# Mutating a minibinder against a Bacillota protein, one mutant at a time

The surface covered by the binder consisted of short strands, their neighbouring loops and one side of a helix, with hydrophobic side chains lying among acidic and basic ones. It belonged to a large polyvalent protein-associated domain-containing protein from Bacillota, and the sequence used may be a single domain of it.

Target sequence: MNNQNETAQLRFLEETAIRLRQNGFTVEPIEDHHLPVCWEKGRLCRVSGKGSVLYRQENVDSIRAQDALQTVIDTAKMTSEYMAILETAPRLKASGLDGDYRILADFGDAVLAGHPTEHGVQFVTWEWDYDREGVHHGHYFQDDYDAAKRDFTVRGGLVQKGALFEPEQLAEIYRALAFVREQDETLSCGRDQELAELMEQVDGLLPADAPRQRDAPEQSGMTMK

Starting minibinder, 63 residues: MRLLKFLKEFNVGDYQFRLVRDPDDPDKYLVVYRPGDEIHVIIVDDDDEEEVKAALEALLKEA

Structure prediction before any mutation:
Amino acid sequence: MNNQNETAQLRFLEETAIRLRQNGFTVEPIEDHHLPVCWEKGRLCRVSGKGSVLYRQENVDSIRAQDALQTVIDTAKMTSEYMAILETAPRLKASGLDGDYRILADFGDAVLAGHPTEHGVQFVTWEWDYDREGVHHGHYFQDDYDAAKRDFTVRGGLVQKGALFEPEQLAEIYRALAFVREQDETLSCGRDQELAELMEQVDGLLPADAPRQRDAPEQSGMTMK
Amino acid sequence: MRLLKFLKEFNVGDYQFRLVRDPDDPDKYLVVYRPGDEIHVIIVDDDDEEEVKAALEALLKEA
Repeated sequence: MNNQNETAQLRFLEETAIRLRQNGFTVEPIEDHHLPVCWEKGRLCRVSGKGSVLYRQENVDSIRAQDALQTVIDTAKMTSEYMAILETAPRLKASGLDGDYRILADFGDAVLAGHPTEHGVQFVTWEWDYDREGVHHGHYFQDDYDAAKRDFTVRGGLVQKGALFEPEQLAEIYRALAFVREQDETLSCGRDQELAELMEQVDGLLPADAPRQRDAPEQSGMTMK
Repeated sequence: MRLLKFLKEFNVGDYQFRLVRDPDDPDKYLVVYRPGDEIHVIIVDDDDEEEVKAALEALLKEA
């Protein structure tokens, strides 16, 4: 058995525990490379050191428990991504920069850094100096990896800022598309299908609990129907 | 997980797996299977059956 692999799994589970506590879950001590997760007054699931989530059907019977389970899955997914990068990330060496910052991504003039702390990894984006010996104009995201990642892609020139929408904007686009499909009686089948496909794409970018207004609302972290 | 619409069912070894879309991430998928009393959810990056099967075979080879 590879000791480095097991050690990386434990670091991942420790970070996941920190993130889950911040999201209102209770966690129990790691056992056999699994993190037990409790929600409200009982066991919800456990997270494996390899990033999978394991649950008993009887513990996830309600819509609210399914939404909680999806939050655990989302947390494990996000944490697995940046912790895997961190395992081999080089130290960000920059003039005047104190602390243990690790380079998670580097493109163009932008760098995405992770800073391991006892309260979890903290994320920052910087702009390289023209000689790449220093960084400046830091944007600080605390524990918000997704926001830091998005900011990095814009600062690095990989994506135009206008091509990225916030969840509220996506929900508004979704509702506008639904309105057109309901109200425009002149839509051809082909045009209606194009709008339906666009709505599916937008829907896939929204959190499961985001309001969509086309259907009778039932929050659906593990959405079906 | 009756709230998730699965895309495909397939077998790896003795287990049947269900591929589902991650409702919170359009670039990710979930693979769900039940080897015993617990349901296992695995996050994967691709919906291509052959690539997912290869990843599952690797994961099932415990280190």

The binder's fourth strand paired with the target backbone at V53 and Y55, while a loop spanning binder positions 22 to 26 approached the target helix at Q70, D74 and K77. All structures and binding effects here were computed, and would need confirming by experiment.

A script chose the mutations, always in the binder. Each mutant was made from and compared with the working design, the best one up to that point.

## 1. R2Q + K28M + I43L

Binder R2 had no stable contact, K28 grazed target K77, and I43 packed against target I73 and K77. When R2Q + K28M + I43L was introduced, predicted binding held about steady, and the starting design stayed in place.

The binder shifted. L43 kept target K77 but lost I73, while Q2 and M28 made no lasting contact. Contact between position 43 and target I73 therefore seemed dispensable.

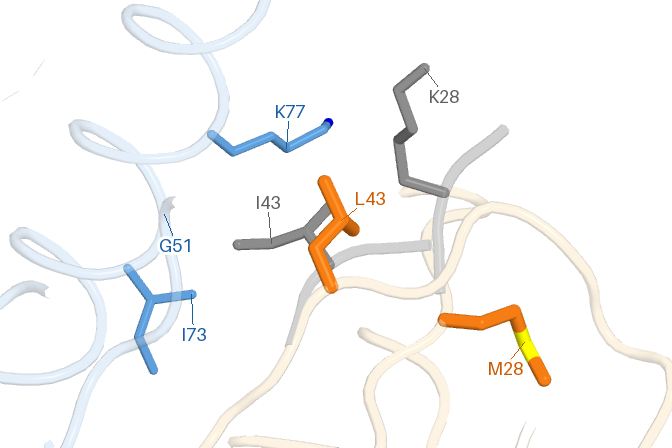
I43L and K28M near target I73 and K77, with old side chains in gray, new ones in orange and target residues in blue. Here and below, any dashes link polar atoms that lie close in one sampled model; the text counts only contacts that most of the models share.

## 2. K5R + D22S + L30Q

Binder K5 had no steady partner, D22 formed a salt bridge with target K77 near the like-charged D74, and L30 brushed target I73. The predictions suggested that K5R + D22S + L30Q would make the binder far less potent at binding.

No reliable pose emerged. Losing the salt bridge or putting a polar side chain in a strand beside target I73 could have been responsible, but the effects were not separated.

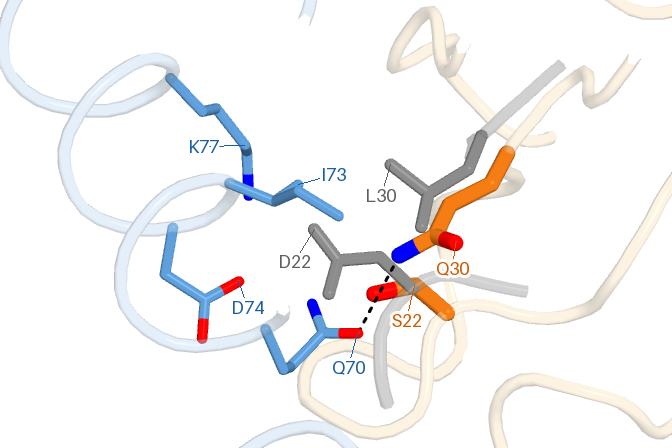
D22S and L30Q with target Q70, I73, D74 and K77.

## 3. P23K

Binder P23 rested against target Q70. With P23K, the binder was predicted to be on par with the working design, which was retained.

The pose moved, and K23 only skimmed target E200, D203 and G204. Proline's packing on Q70 was apparently replaceable, though lysine offered no evident advantage.

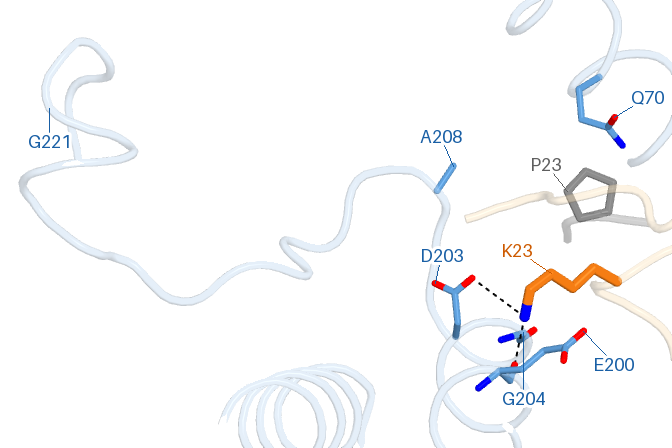
P23K with target Q70, E200, D203 and G204.

## 4. L3F

Binder L3 made no persistent contact with the target. L3F weakened predicted binding relative to the working design.

F3 found no partner either, so the contacts did not explain the decline.

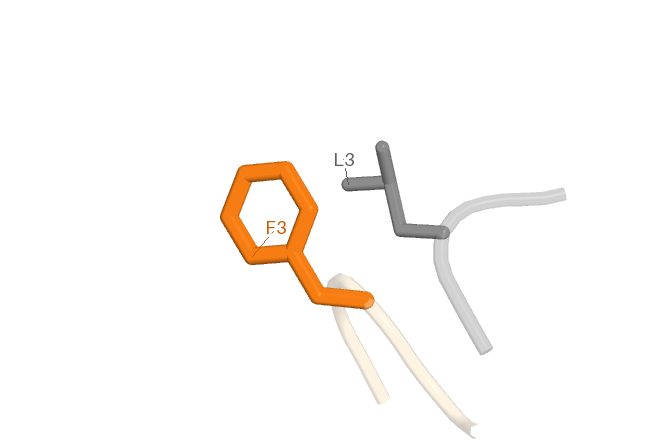
L3F, with the old binder overlaid on the new pose and no target residue near enough to draw.

## 5. E62Q

E62, in the binder's helix, formed a salt bridge with target K50. Following E62Q, the complex showed essentially unchanged predicted binding, and the mutation was not kept.

Q62 had no stable contact. The lost ion pair probably contributed little, as is common for those exposed to water.

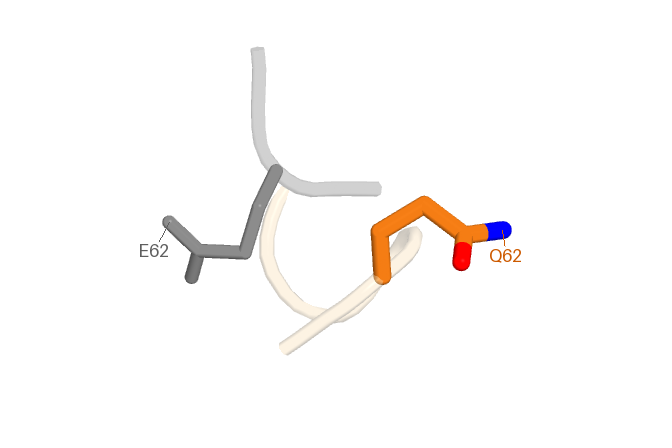
E62Q, with the old binder overlaid on the new pose and no target residue within drawing range.

## 6. E38V

Binder E38 made a salt bridge with target R46 and packed against L54, Y55 and R56. Given E38V, the binder was expected to bind far less strongly.

The mutant could not be placed with confidence. Valine is short and uncharged, so it probably supplied neither the ion pair nor glutamate's reach across the target strand.

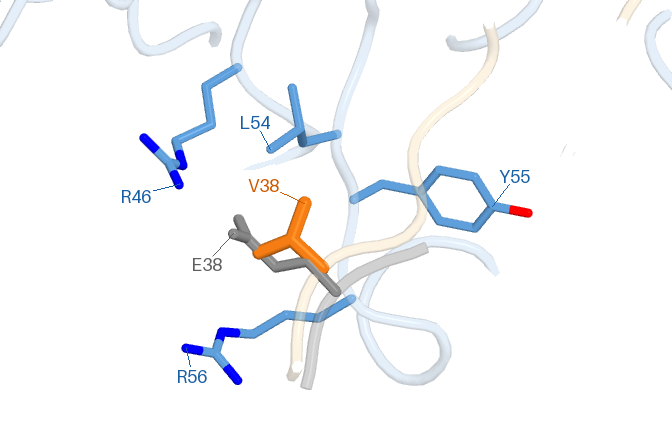
E38V overlaid on the earlier pose, with target R46, L54, Y55 and R56.

## 7. P23F + E38R + I39L

Binder P23 touched target Q70, and E38 paired with target R46. Binder I39 shared a backbone hydrogen bond with target Y55 and packed on Y55 and Q57. When P23F + E38R + I39L entered the working design, predicted binding declined steeply.

There was no trustworthy pose. E38R was the natural suspect, since it put a positive charge near target R46 and R56, although the other mutations may have contributed.

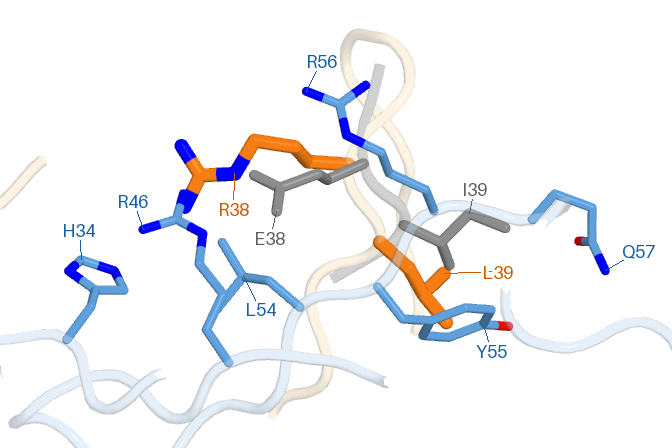
E38R and I39L overlaid on the earlier pose, with target R46, Y55, R56 and Q57.

## 8. V41R

Binder V41 hydrogen-bonded through its backbone to target V53 and nestled against V53, Y55 and I73. According to the modelling, V41R rendered the binder much less potent at binding.

No dependable complex was obtained. A long, charged side chain was probably hard to accommodate in this compact hydrophobic patch.

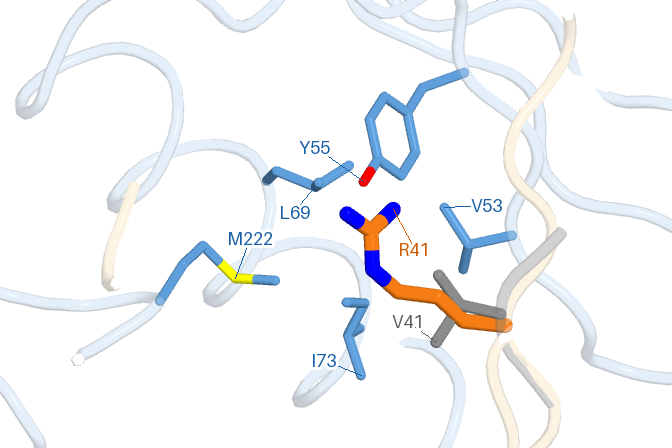
V41R overlaid on the earlier pose, with target V53, Y55, L69 and I73.

## 9. K5R + D14G + D24R

Binder K5 and D14 lacked steady contacts, while D24 lay against target D74, acid beside acid. With K5R + D14G + D24R, the binder was predicted to be a better one, and this mutant became the working design.

The pose shifted, and binder E38 stopped packing on target R56. R24 formed salt bridges with target D67 and D74, hydrogen-bonded to T71 and the D67 backbone, and packed on Q70 and D74. R5 and G14 had no stable partners. Turning repulsion into attraction at position 24 was the likeliest explanation, but D24R was not tested alone.

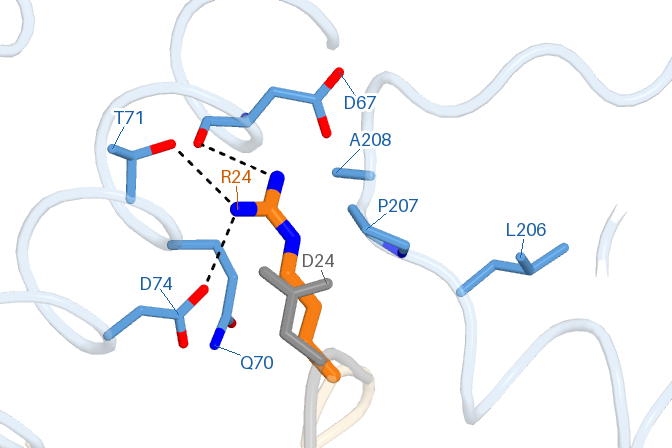
D24R with target D67, Q70, T71 and D74.

## 10. K28F + E38D + H40F

In the new working design, K28 packed on target K77, E38 engaged target R46, L54 and Y55, and H40 lay against target L54. K28F + E38D + H40F caused predicted binding to deteriorate sharply.

The pose became too uncertain to read. A shorter acid and bulkier rings might each have disturbed the fit, and this mutant could not distinguish among them.

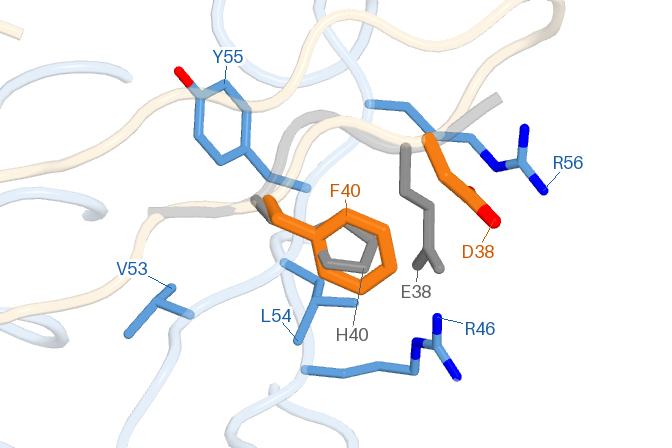
E38D and H40F with target R46, V53, L54 and Y55.

## 11. E38D

Here only binder E38 changed, the residue that bridged to target R46 and packed on L54 and Y55. Following E38D, the complex showed impaired predicted binding.

D38 kept the salt bridge but lost the packing, and a new contact between binder P26 and target G204 did not compensate. Glutamate's extra methylene thus seemed to matter alongside its charge. The drop was smaller than in mutant 10, implicating K28F or H40F there too.

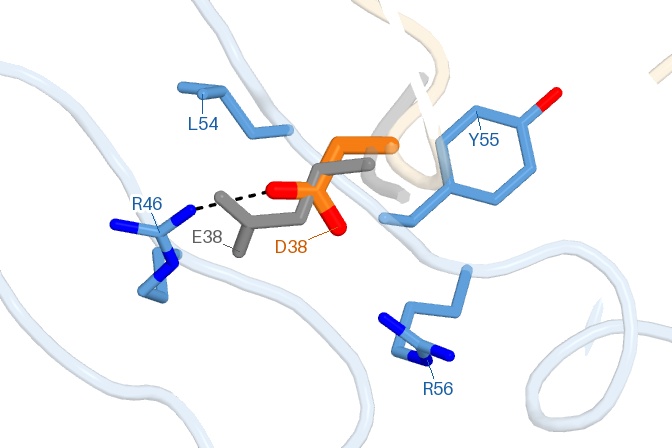
E38D with target R46, L54, Y55 and R56.

## 12. R24Y + E38P + L59Y

Binder R24 held target D67 and D74, E38 held target R46, and L59 only just reached target K50. Carrying R24Y + E38P + L59Y, the binder was expected to bind much less strongly.

No convincing pose was found. Removing the charges at both 24 and 38 plausibly accounted for this, and left the effect of L59Y unreadable.

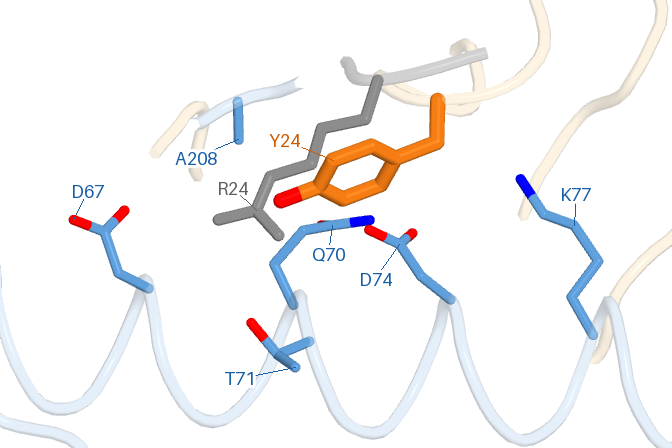
R24Y overlaid on the earlier pose, with target D67, Q70, T71 and D74.

## 13. I39E

Binder I39 paired with the backbone of target Y55 and packed against Y55 and Q57. When I39E was introduced, predicted binding declined.

E39 preserved these contacts and even added a hydrogen bond to target Q57. That bond may not have repaid the cost of pulling a carboxylate away from water, and glutamate is also less suited to strands than isoleucine.

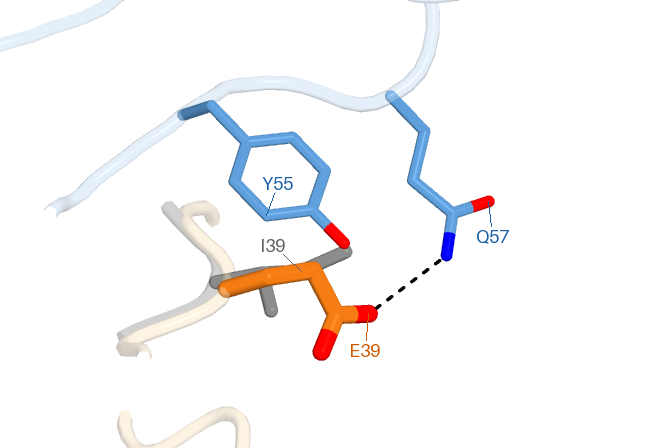
I39E with target Y55 and Q57.

## 14. H40Y

Binder H40 leaned on target L54. The prediction was that H40Y would leave the binder far less potent at binding.

Y40 still touched L54, and binder R5 gained a salt bridge with target E200, but binder E38 lost its packing on target L54 and Y55. The larger ring may have displaced this neighbour, which would also fit the result of mutant 10, with its H40F.

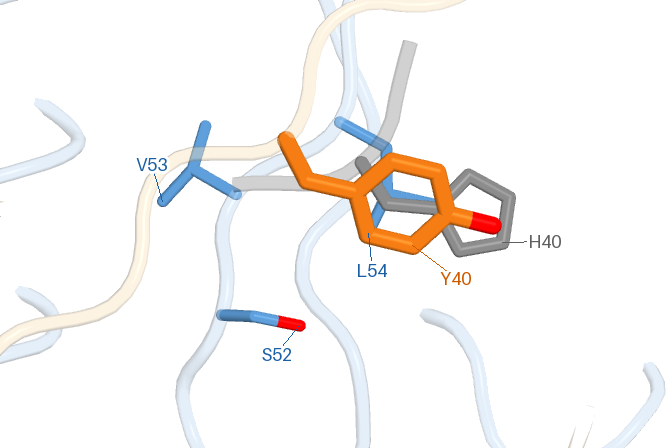
H40Y with target S52, V53 and L54.

## 15. R24E + K28H + E62D

Binder R24 bridged to target D67 and D74, K28 packed on target K77, and E62 paired with target K50. With R24E + K28H + E62D, the design was predicted to be a poorer binder.

H28 and D62 kept their predecessors' contacts. E24 still packed on target Q70 and D74, but lost arginine's salt bridges and hydrogen bonds and restored a like charge beside D74. This pointed to position 24, without isolating it.

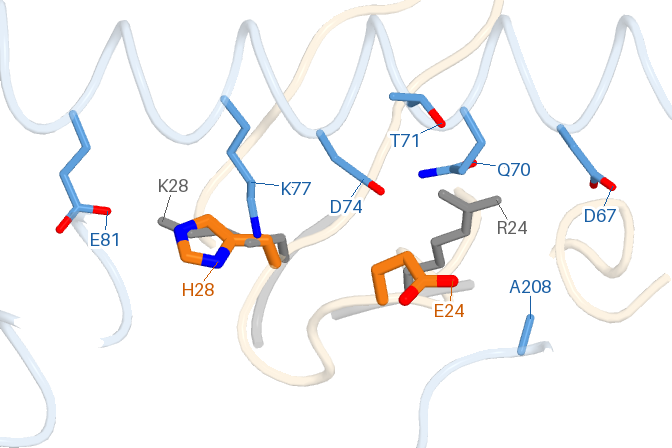
R24E and K28H with target D67, Q70, T71, D74 and K77.

## 16. L59Y

L59, in the binder's helix, made only glancing contact with target K50. L59Y improved predicted binding and was carried forward into the working design.

Y59 packed on target K50 and S52, hydrogen-bonded to S52 and formed a backbone-mediated hydrogen bond with K50. Binder E62 also gained packing on K50. Tyrosine's ring and hydroxyl probably suited this polar edge better than leucine. The same mutation had been in mutant 12, showing how a useful change can be masked by its companions.

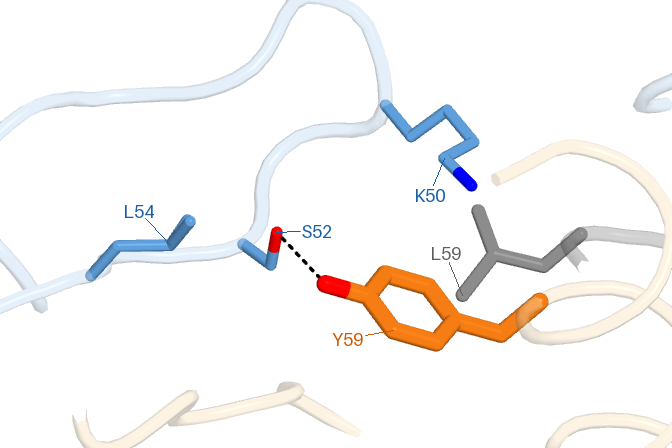
L59Y with target K50, S52 and L54.

## 17. I43P

I43, in the binder's fourth strand, packed against target I73 and K77. Following I43P, the complex showed improved predicted binding, and this mutant took over as the working design.

P43 retained only target K77, and binder K28 lost its packing there. Elsewhere, binder M1 and E62 gained hydrogen bonds involving backbone atoms, with target Y55 and K50 respectively. Mutant 1 had also lost the I73 contact, with no benefit, so proline may have helped by reshaping or stiffening the backbone.

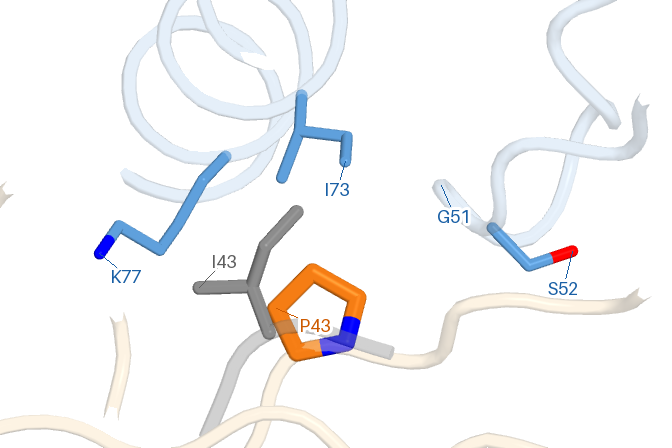
I43P with target G51, S52, I73 and K77.

## 18. V41L + I42V + A63N

Binder V41 paired with the backbone of target V53 and packed on Y55 and I73, while I42 and A63 lightly touched target S52 and K50 respectively. Altered by V41L + I42V + A63N, the binder was expected to bind far less strongly.

The pose shifted. L41 kept the backbone bond and I73 but traded packing on target Y55 for V53. V42 still grazed target S52, and N63 had no steady contact. Binder M1 lost its hydrogen bond to target Y55, and D22 its bonds to target Q70 and K77, although binder D27 picked up K77 and Y29 reached target I73. Leucine may have been too large for the patch, but it was not tested alone.

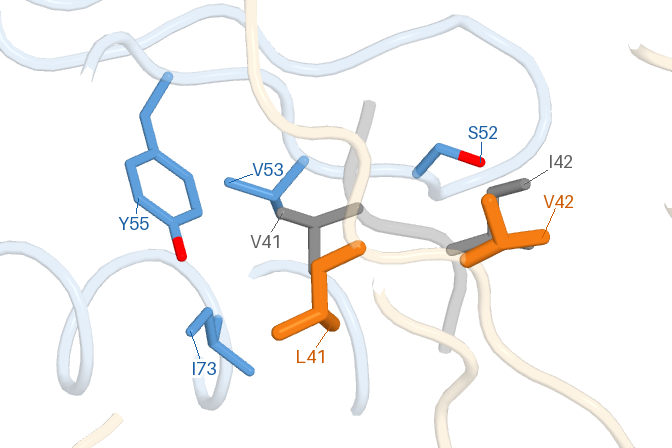
V41L and I42V with target S52, V53, Y55 and I73.

## The resulting design

The best design was mutant 17, which carried K5R + D14G + D24R + I43P + L59Y. Its interface was modelled with confidence, and its predicted binding was far better than that of the start.

Final sequence: MRLLRFLKEFNVGGYQFRLVRDPRDPDKYLVVYRPGDEIHVIPVDDDDEEEVKAALEAYLKEA

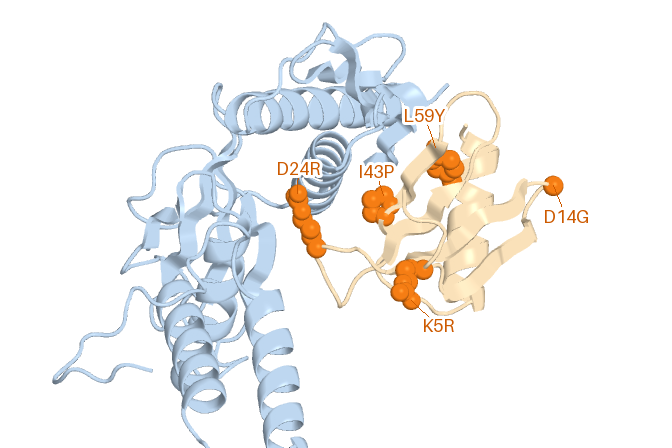
The final complex, with the target in pale blue, the binder in pale orange and side chains that differ from the start as orange spheres.

## What the predictions favored for this target

The core of the interface was a binder strand paired with target V53 and Y55. The predictions favored hydrophobic, β-branched side chains there, isoleucine at 39 and valine at 41, with histidine between them. Just before the strand, position 38 did best with glutamate, which could both pair with target R46 and pack on L54 and Y55.

Around that core, they favored arginine at binder position 24 facing target D67 and D74, tyrosine at 59 against target K50 and S52, and proline at 43. Binder D22 and D25 kept their salt bridges with target K77, and D37 with target R56, though none was tested singly. Positions 23 and 62 tolerated lysine and glutamine respectively.

The changes to avoid were shortening or neutralizing E38, putting a charge at 39, enlarging the ring at 40, placing a long side chain at 41 and, probably, setting an acid at 24 opposite the target's acidic helix face.